Mutating a nanobody against a YbgC/FadM family acyl-CoA thioesterase

The target is a YbgC/FadM family acyl-CoA thioesterase from Pseudomonadota: MPIRVYYEDTDLSGVVYHANYLRFMERARTEFFRLAGVTKMADLESEEPTAWAIREVRASYLKPARVDDTLTVKTTLVAISGARIEAVQKIYAGDNLLMEGWIQACIITLKGQPRRLPQSLRDLLTPFLVETDT

The starting nanobody, numbered sequentially along its chain like the target, is: QVQLVESGGGSVQAGGSLRLSCAASGSTFSILSMGWYRQAPGKQRELVAAITRDGREFYADFVKGRFTISRDNAKNTVYLQMNSLKPEDTAVYYCKANLEDPSDDGEVRVYWGQGTQVTVSS

Folding the sequences together gives this model.
Amino acid sequence: MPIRVYYEDTDLSGVVYHANYLRFMERARTEFFRLAGVTKMADLESEEPTAWAIREVRASYLKPARVDDTLTVKTTLVAISGARIEAVQKIYAGDNLLMEGWIQACIITLKGQPRRLPQSLRDLLTPFLVETDT
Amino acid sequence: QVQLVESGGGSVQAGGSLRLSCAASGSTFSILSMGWYRQAPGKQRELVAAITRDGREFYADFVKGRFTISRDNAKNTVYLQMNSLKPEDTAVYYCKANLEDPSDDGEVRVYWGQGTQVTVSS
């Protein structure tokens, strides 16, 4: 997923403020879900409304990005369990790895209670799982 | 656990066709999906096509209608019909199966075949 860096993404140092990489990752995850056929990011119309939540993020900031850089966010699904997914997300400028992240996501009710992933959602995401056991 | 055996790879000229097969054996009852990935030298492994147990098909954008995935659930075998092959399709093609672990947390396991070489010459 391509992203162009604008002035608003940078701080006084002239490089992308570290928290904005998390926003780039979120946009990339949304596009990944759409590619997989996930049509809604939240189920707000059912009798028990739910939404995605990020449970954990790990991030390594390796090289800076600057205004007018064109970035590529690559999203790799690496685990699916009954309640969680895990993804690795890497941000490149050309061939240069700038940032490397890992996220764990789950589904919660609007009251914040965790729920298991619906089987239909697991079925949509399973073809994209690339975790190797060999 | 499952074993995956690919066949049907080989060399063809641009515009040619190949049909890949992948047969799963072992504990095949819990297979959720099967599919094909490919890896060219110096590149990362990428999804080509996949099919779920309920028959939903997924294709990468670069396929552009040239490849067709199908399956025989009774034989736990998935096929990739590859038409209008281009030199950029040259790669090792890996069969993948996703299985639900019958243990307590619903973890999805990934199994890979050994790969089959596809070479498309101009």

All structures and binding changes here are a computer model's predictions, not measurements.

What does E107D, in the nanobody's CDR3, do? It is predicted to be harmless, with no real gain. The glutamate only grazes the target's I80, S81 and G82, and the shorter aspartate keeps the charge while still grazing I80 and S81. The starting design remains the parent, the best design so far, on which each round builds.

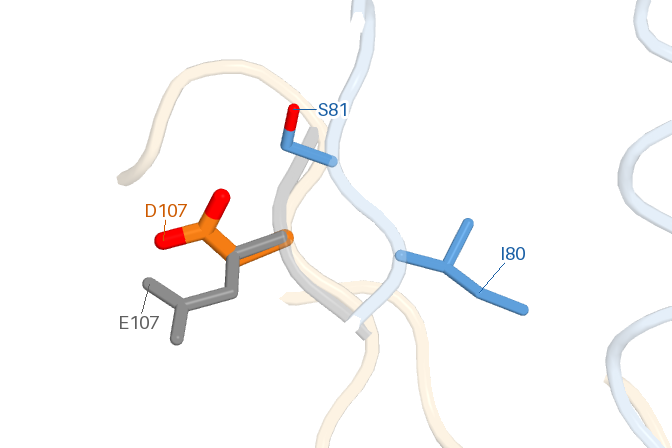
E107D beside the target's I80 and S81, with the old side chain gray, the new one orange and target residues blue. Throughout, dashed lines are the polar contacts of just the one model drawn; the text goes by what most predictions agree on, which may be fewer bonds.

How does R109Y, also in CDR3, fare? The mutant is expected to be a stronger binder and becomes the parent. The arginine hardly reaches the target's D133, and the tyrosine has no lasting target contact. The gains appear elsewhere: the nanobody's S33 hydrogen-bonds to the target's T126 and rests on P127, while its R53 forms a salt bridge with the target's D123. Any benefit therefore seems indirect, perhaps through how the nanobody sits.

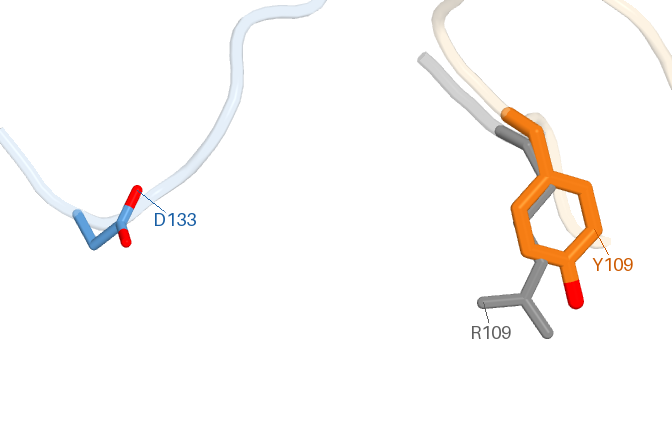
R109Y shown with the target's D133.

What happens with V110I, one residue further along? This mutation is predicted to be helpful and is carried forward. In the parent, valine lies against the target's L129. Isoleucine keeps that contact and also reaches V130 and E131, and the nanobody's framework residue W112 gains a hydrogen bond to E131. The extra carbon plausibly lets a similar hydrophobic side chain cover more of this target loop.

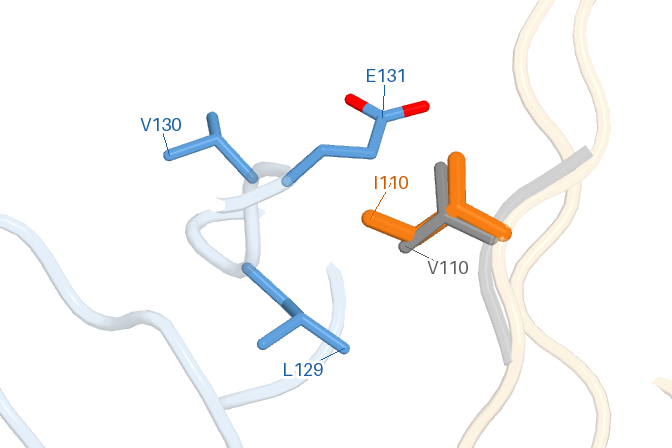
V110I with the target's L129, V130 and E131.

What comes of R56Y+D105S, in CDR2 and CDR3? Together they are predicted to be harmful, and neither is kept. The nanobody's R56 rests on the target's L124, whereas tyrosine meets M1, E31 and L35 instead. The nanobody's D105 has a backbone-to-backbone hydrogen bond with the target's G82 and a salt bridge with R116, but serine holds no stable contact. Losing that acidic anchor is a plausible cost, though this round cannot separate the two mutations.

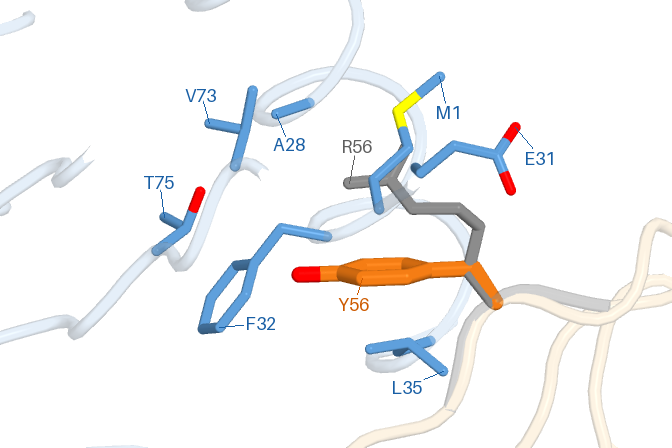
R56Y, with the old nanobody overlaid on the new pose, near target residues including M1, E31 and L35.

What is the effect of S33H in CDR1? A far weaker binder is expected, so the parent stands. Serine hydrogen-bonds to the target's T126 and sits against P127. With histidine, the model cannot place the nanobody reliably, so there are no new contacts to interpret. A ring may simply be too large for the space that serine occupies.

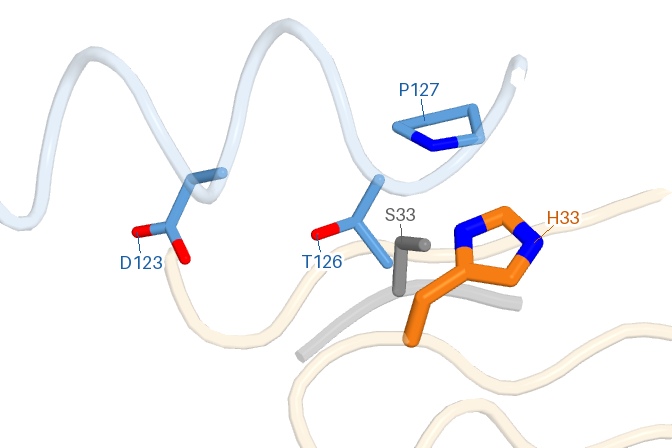
S33H with the target's D123, T126 and P127.

What about A50V in CDR2? It is predicted to be very harmful and is dropped. Alanine and valine both touch the target's P127, but the surroundings suffer. The nanobody's S33 loses its hold on T126 and P127, and its framework Y37 loses a hydrogen bond to the P127 backbone. The added methyl groups probably keep the proline from settling close to the nanobody.

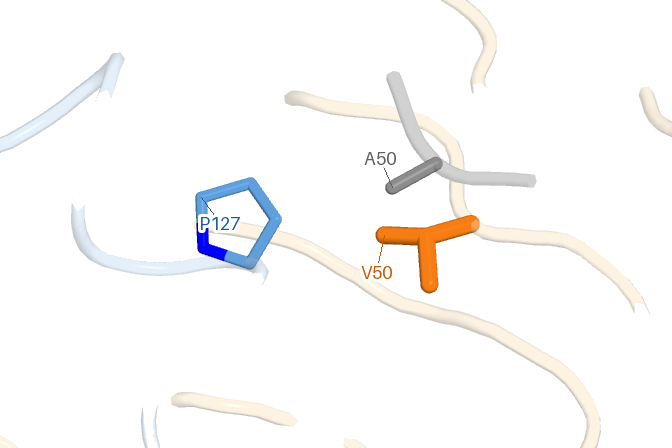
A50V beside the target's P127.

What does G106Y+E107Y do in CDR3? The pair is predicted to be helpful, and this design becomes the parent. Nanobody position 106 keeps its backbone hydrogen bond with the target's R122. At 107, a glutamate that only brushes I80 and S81 gives way to a tyrosine lying against the target's A79. An aromatic ring may suit that small nonpolar side chain better than an acid does, but the credit belongs to the pair.

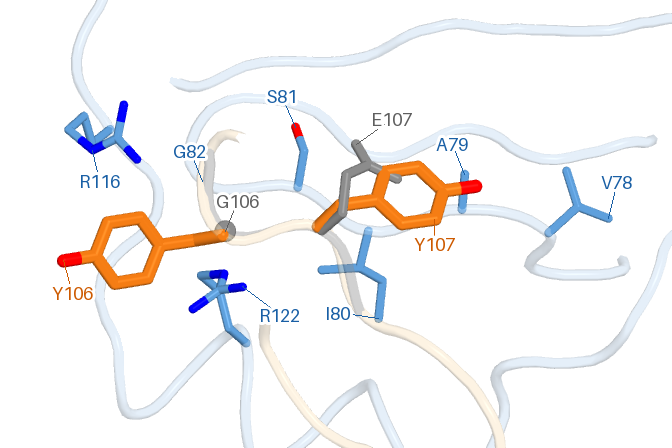
G106Y+E107Y among target residues including A79, I80, S81 and R122.

How does the design respond to N98Q in CDR3? It is expected to be a much weaker binder, and N98 stays. Glutamine, like asparagine, touches the target's T126 and hydrogen-bonds to its backbone. The nanobody's T52 and F58 gain contact with P127, but its S33 loses T126 and P127, and its Y37 comes away from V130. The longer side chain seems to keep its own bond at the expense of the fit around it.

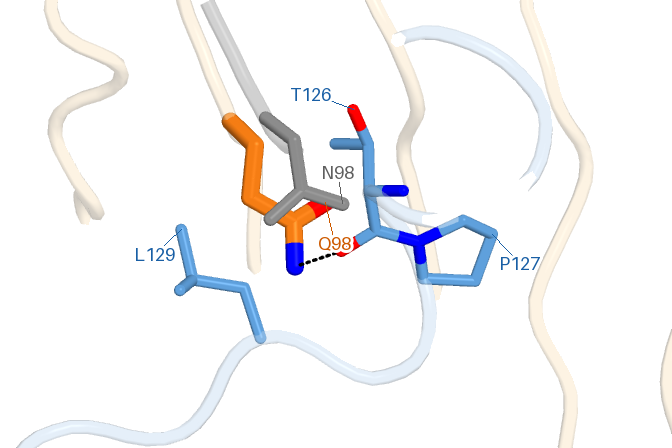
N98Q with the target's T126, P127 and L129.

What follows from Y106V? The mutation is predicted to be severely harmful and is discarded. The backbone hydrogen bond between nanobody position 106 and the target's R122 gives way to one with the backbone of G82, and the nanobody's Y107 now touches S81. Valine branches close to the main chain, which may push CDR3 into a less favorable shape.

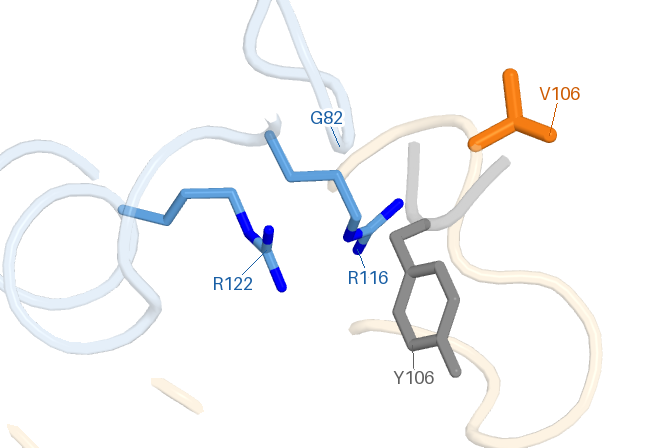
Y106V with the target's G82, R116 and R122.

And Y106L, at the same position? This one is predicted to be harmless, though no improvement, so the parent keeps its tyrosine. Leucine preserves the backbone hydrogen bond with the target's R122 and also leans on G82 and R122. Glycine, tyrosine and leucine all allow that bond, and none branches at the first side-chain carbon as valine does. Backbone geometry appears to matter more here than an aromatic ring.

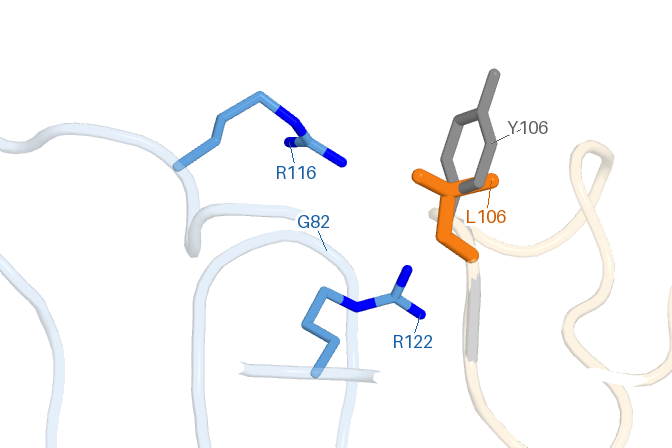
Y106L with the target's G82, R116 and R122.

Where does L32R+Y107F, in CDR1 and CDR3, lead? A weaker binder is expected, and the pair is set aside. Arginine gives up leucine's contact with the target's T126 to touch Q119 and form a salt bridge with D123. Phenylalanine only skims A79, I80 and S81, where tyrosine sits on A79. The nanobody's F58, E100 and Y106 gain contacts, but its S33 loses T126 and P127 and its R53 loses Q119. Either mutation could be responsible, and a new salt bridge does not guarantee a better prediction.

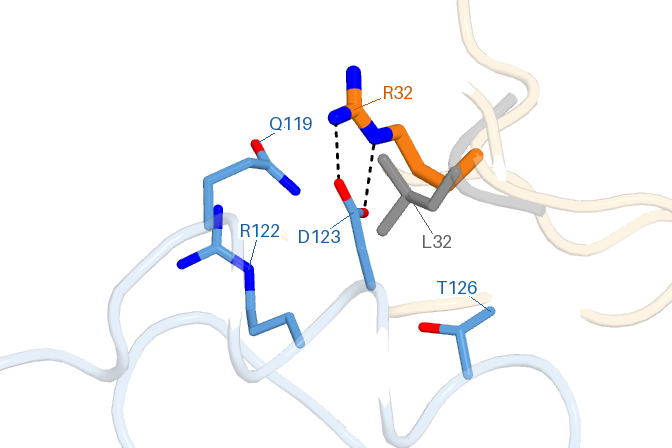
L32R with the target's Q119, R122, D123 and T126.

How does E100Y in CDR3 turn out? It is predicted to be harmful, so the glutamate is retained. The nanobody's E100 forms a salt bridge with the target's R122, which tyrosine scarcely touches. The likely cost is the loss of a negative charge facing that arginine, with little packing to replace it.

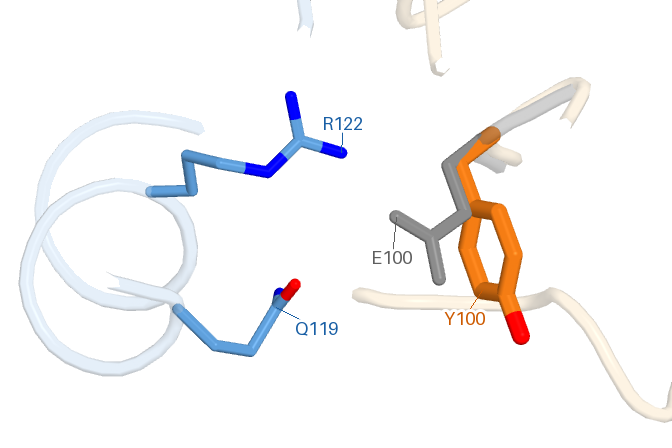
E100Y with the target's Q119 and R122.

What does R53Y do in CDR2? The mutant is expected to be a weaker binder and is not kept. Arginine lies along the target's Q119 and D123 and pairs with the charge of D123. Tyrosine is left with a backbone hydrogen bond involving D123. A rigid, neutral ring may fit this polar helix surface less well than a flexible, positive side chain.

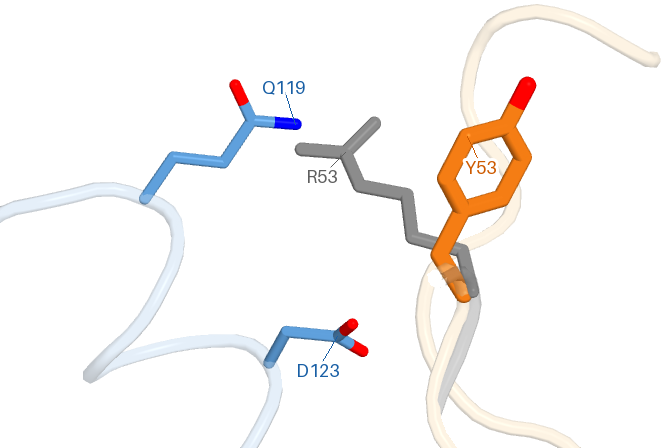
R53Y with the target's Q119 and D123.

What if R53S+N98A are made together? The combination is predicted to be harmless but brings no advantage, and the parent is unchanged. Serine at nanobody position 53 hardly touches the target's D123, so the salt bridge goes. Alanine at 98 still contacts the target's T126, without the hydrogen bond. Neither polar interaction is indispensable in this pairing, although one mutation could be offsetting the other. Lost charge alone may therefore not explain the R53Y result.

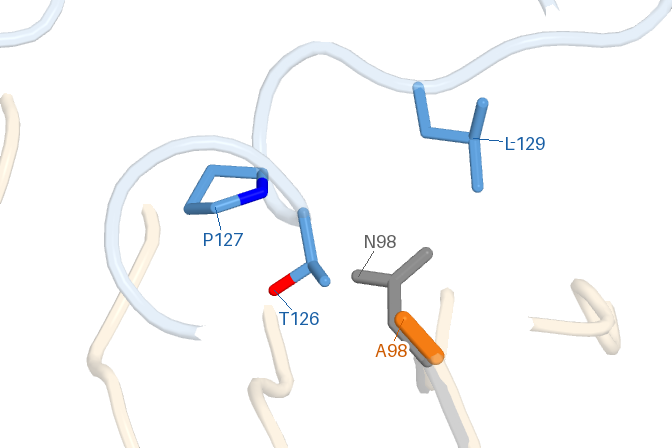
N98A with the target's T126, P127 and L129.

How does A50S fare? It is predicted to be harmful, though less so than valine, and alanine stays. Serine still touches the target's P127, but the nanobody's R53 no longer packs against Q119 and D123, and its K96 loses a hydrogen bond to the T126 backbone. Even an added hydroxyl seems unwelcome against the nonpolar proline ring.

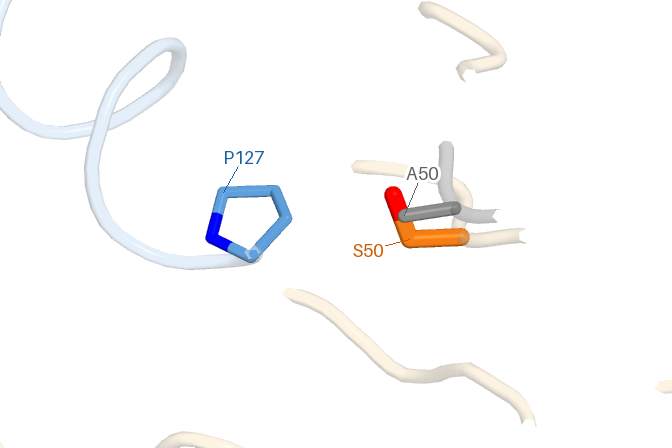
A50S beside the target's P127.

What happens with N98Y? The result is expected to be a far weaker binder and is rejected. Tyrosine touches the target's T126 but lacks asparagine's hydrogen bond to its backbone. The nanobody's S33 loses T126 and P127, and its Y37 loses the bond to the P127 backbone. Since glutamine keeps the T126 bond and fares badly, while alanine lacks it and is tolerated alongside R53S, excess size is the likelier problem.

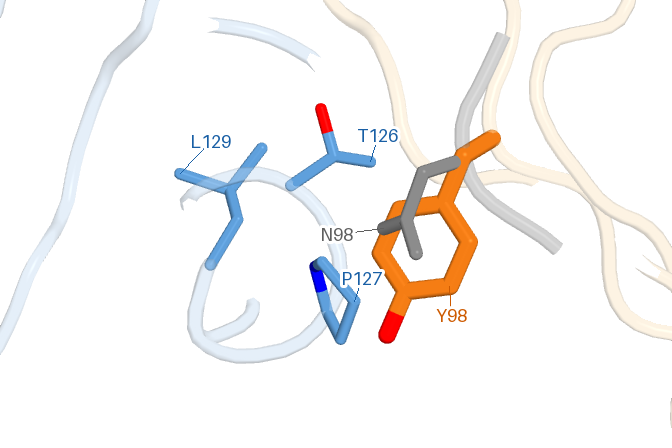
N98Y with the target's T126, P127 and L129.

What is the effect of S33N? This mutation is predicted to be harmful and is not adopted. Asparagine still hydrogen-bonds to the target's T126, but rests on that residue instead of P127. The nanobody's L32 loses T126, and its R53 loses its packing against Q119 and D123. Together with the more damaging histidine, this suggests little room for anything larger than serine.

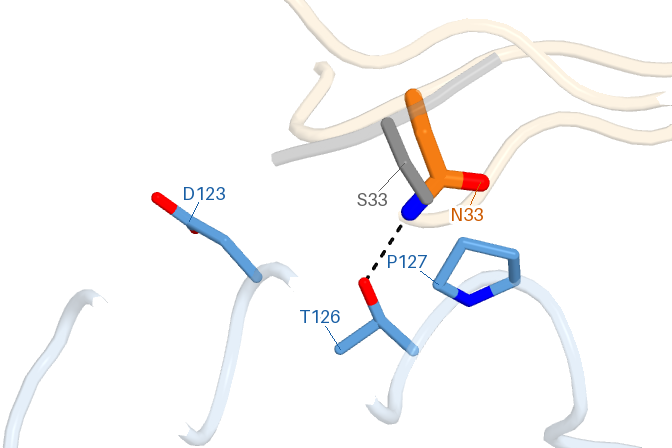
S33N with the target's D123, T126 and P127.

What comes of L32P+V108F, in CDR1 and CDR3? The pair is predicted to be highly harmful, and the parent is retained. Proline only brushes the target's D123 and T126, where leucine sits firmly on T126. Phenylalanine keeps valine's backbone hydrogen bond with the target's I80 and its contacts with I80, T126 and L129, and adds R122. However, the nanobody's R53 loses its packing on D123, and its K96 loses a bond to the P127 backbone. Proline may distort CDR1, or phenylalanine may crowd the interface, and this round cannot tell which.

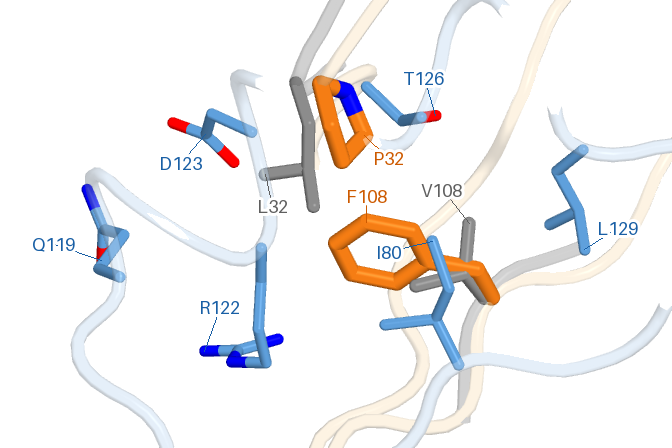
V108F and L32P among target residues including I80, R122, D123, T126 and L129.

The best design overall carries G106Y+E107Y+R109Y+V110I. It has a confidently modelled interface and is expected to be a much stronger binder than the starting nanobody. Its sequence is: QVQLVESGGGSVQAGGSLRLSCAASGSTFSILSMGWYRQAPGKQRELVAAITRDGREFYADFVKGRFTISRDNAKNTVYLQMNSLKPEDTAVYYCKANLEDPSDDYYVYIYWGQGTQVTVSS

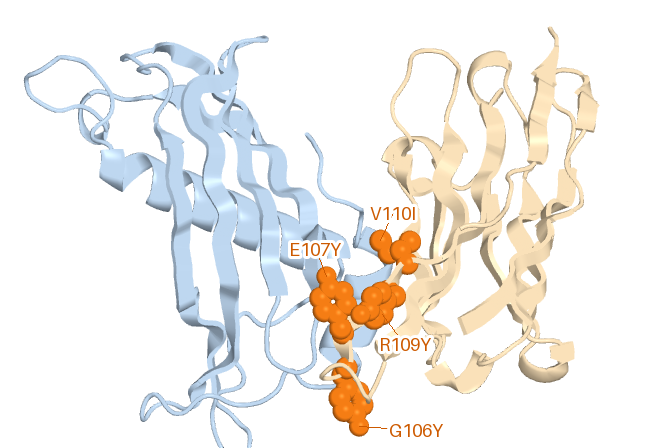
The whole final complex, with the target pale blue, the nanobody pale orange and the side chains that differ from the start as orange spheres.

What does this target want from a binder? The predictions favor a close fit around its T126 and P127, with small nanobody side chains there: serine at 33, alanine at 50 and nothing larger than asparagine at 98. Around them, the nanobody's Y37 and K96 hydrogen-bond to the target's backbone, L32 rests on T126, and L47 and F58 cover F128.

Along CDR3, the predictions favor a backbone that can bond with the target's I80, G82 and R122, with nonpolar V108 and I110 against its L129. Tyrosine or leucine serves at nanobody position 106, tyrosine at 107 meets the target's A79, and tyrosine at 109 seems to help indirectly. An acid at 100 is preferred opposite the target's R122. The salt bridges from the nanobody's D105 to R116 and from its R53 to D123 are reasonable to keep, on less clear evidence.

The changes the predictions disfavor most clearly are added bulk at nanobody positions 33, 50 and 98, and valine at 106. Near the target's T126 and P127, a larger side chain can keep its own contact while its neighbors lose theirs.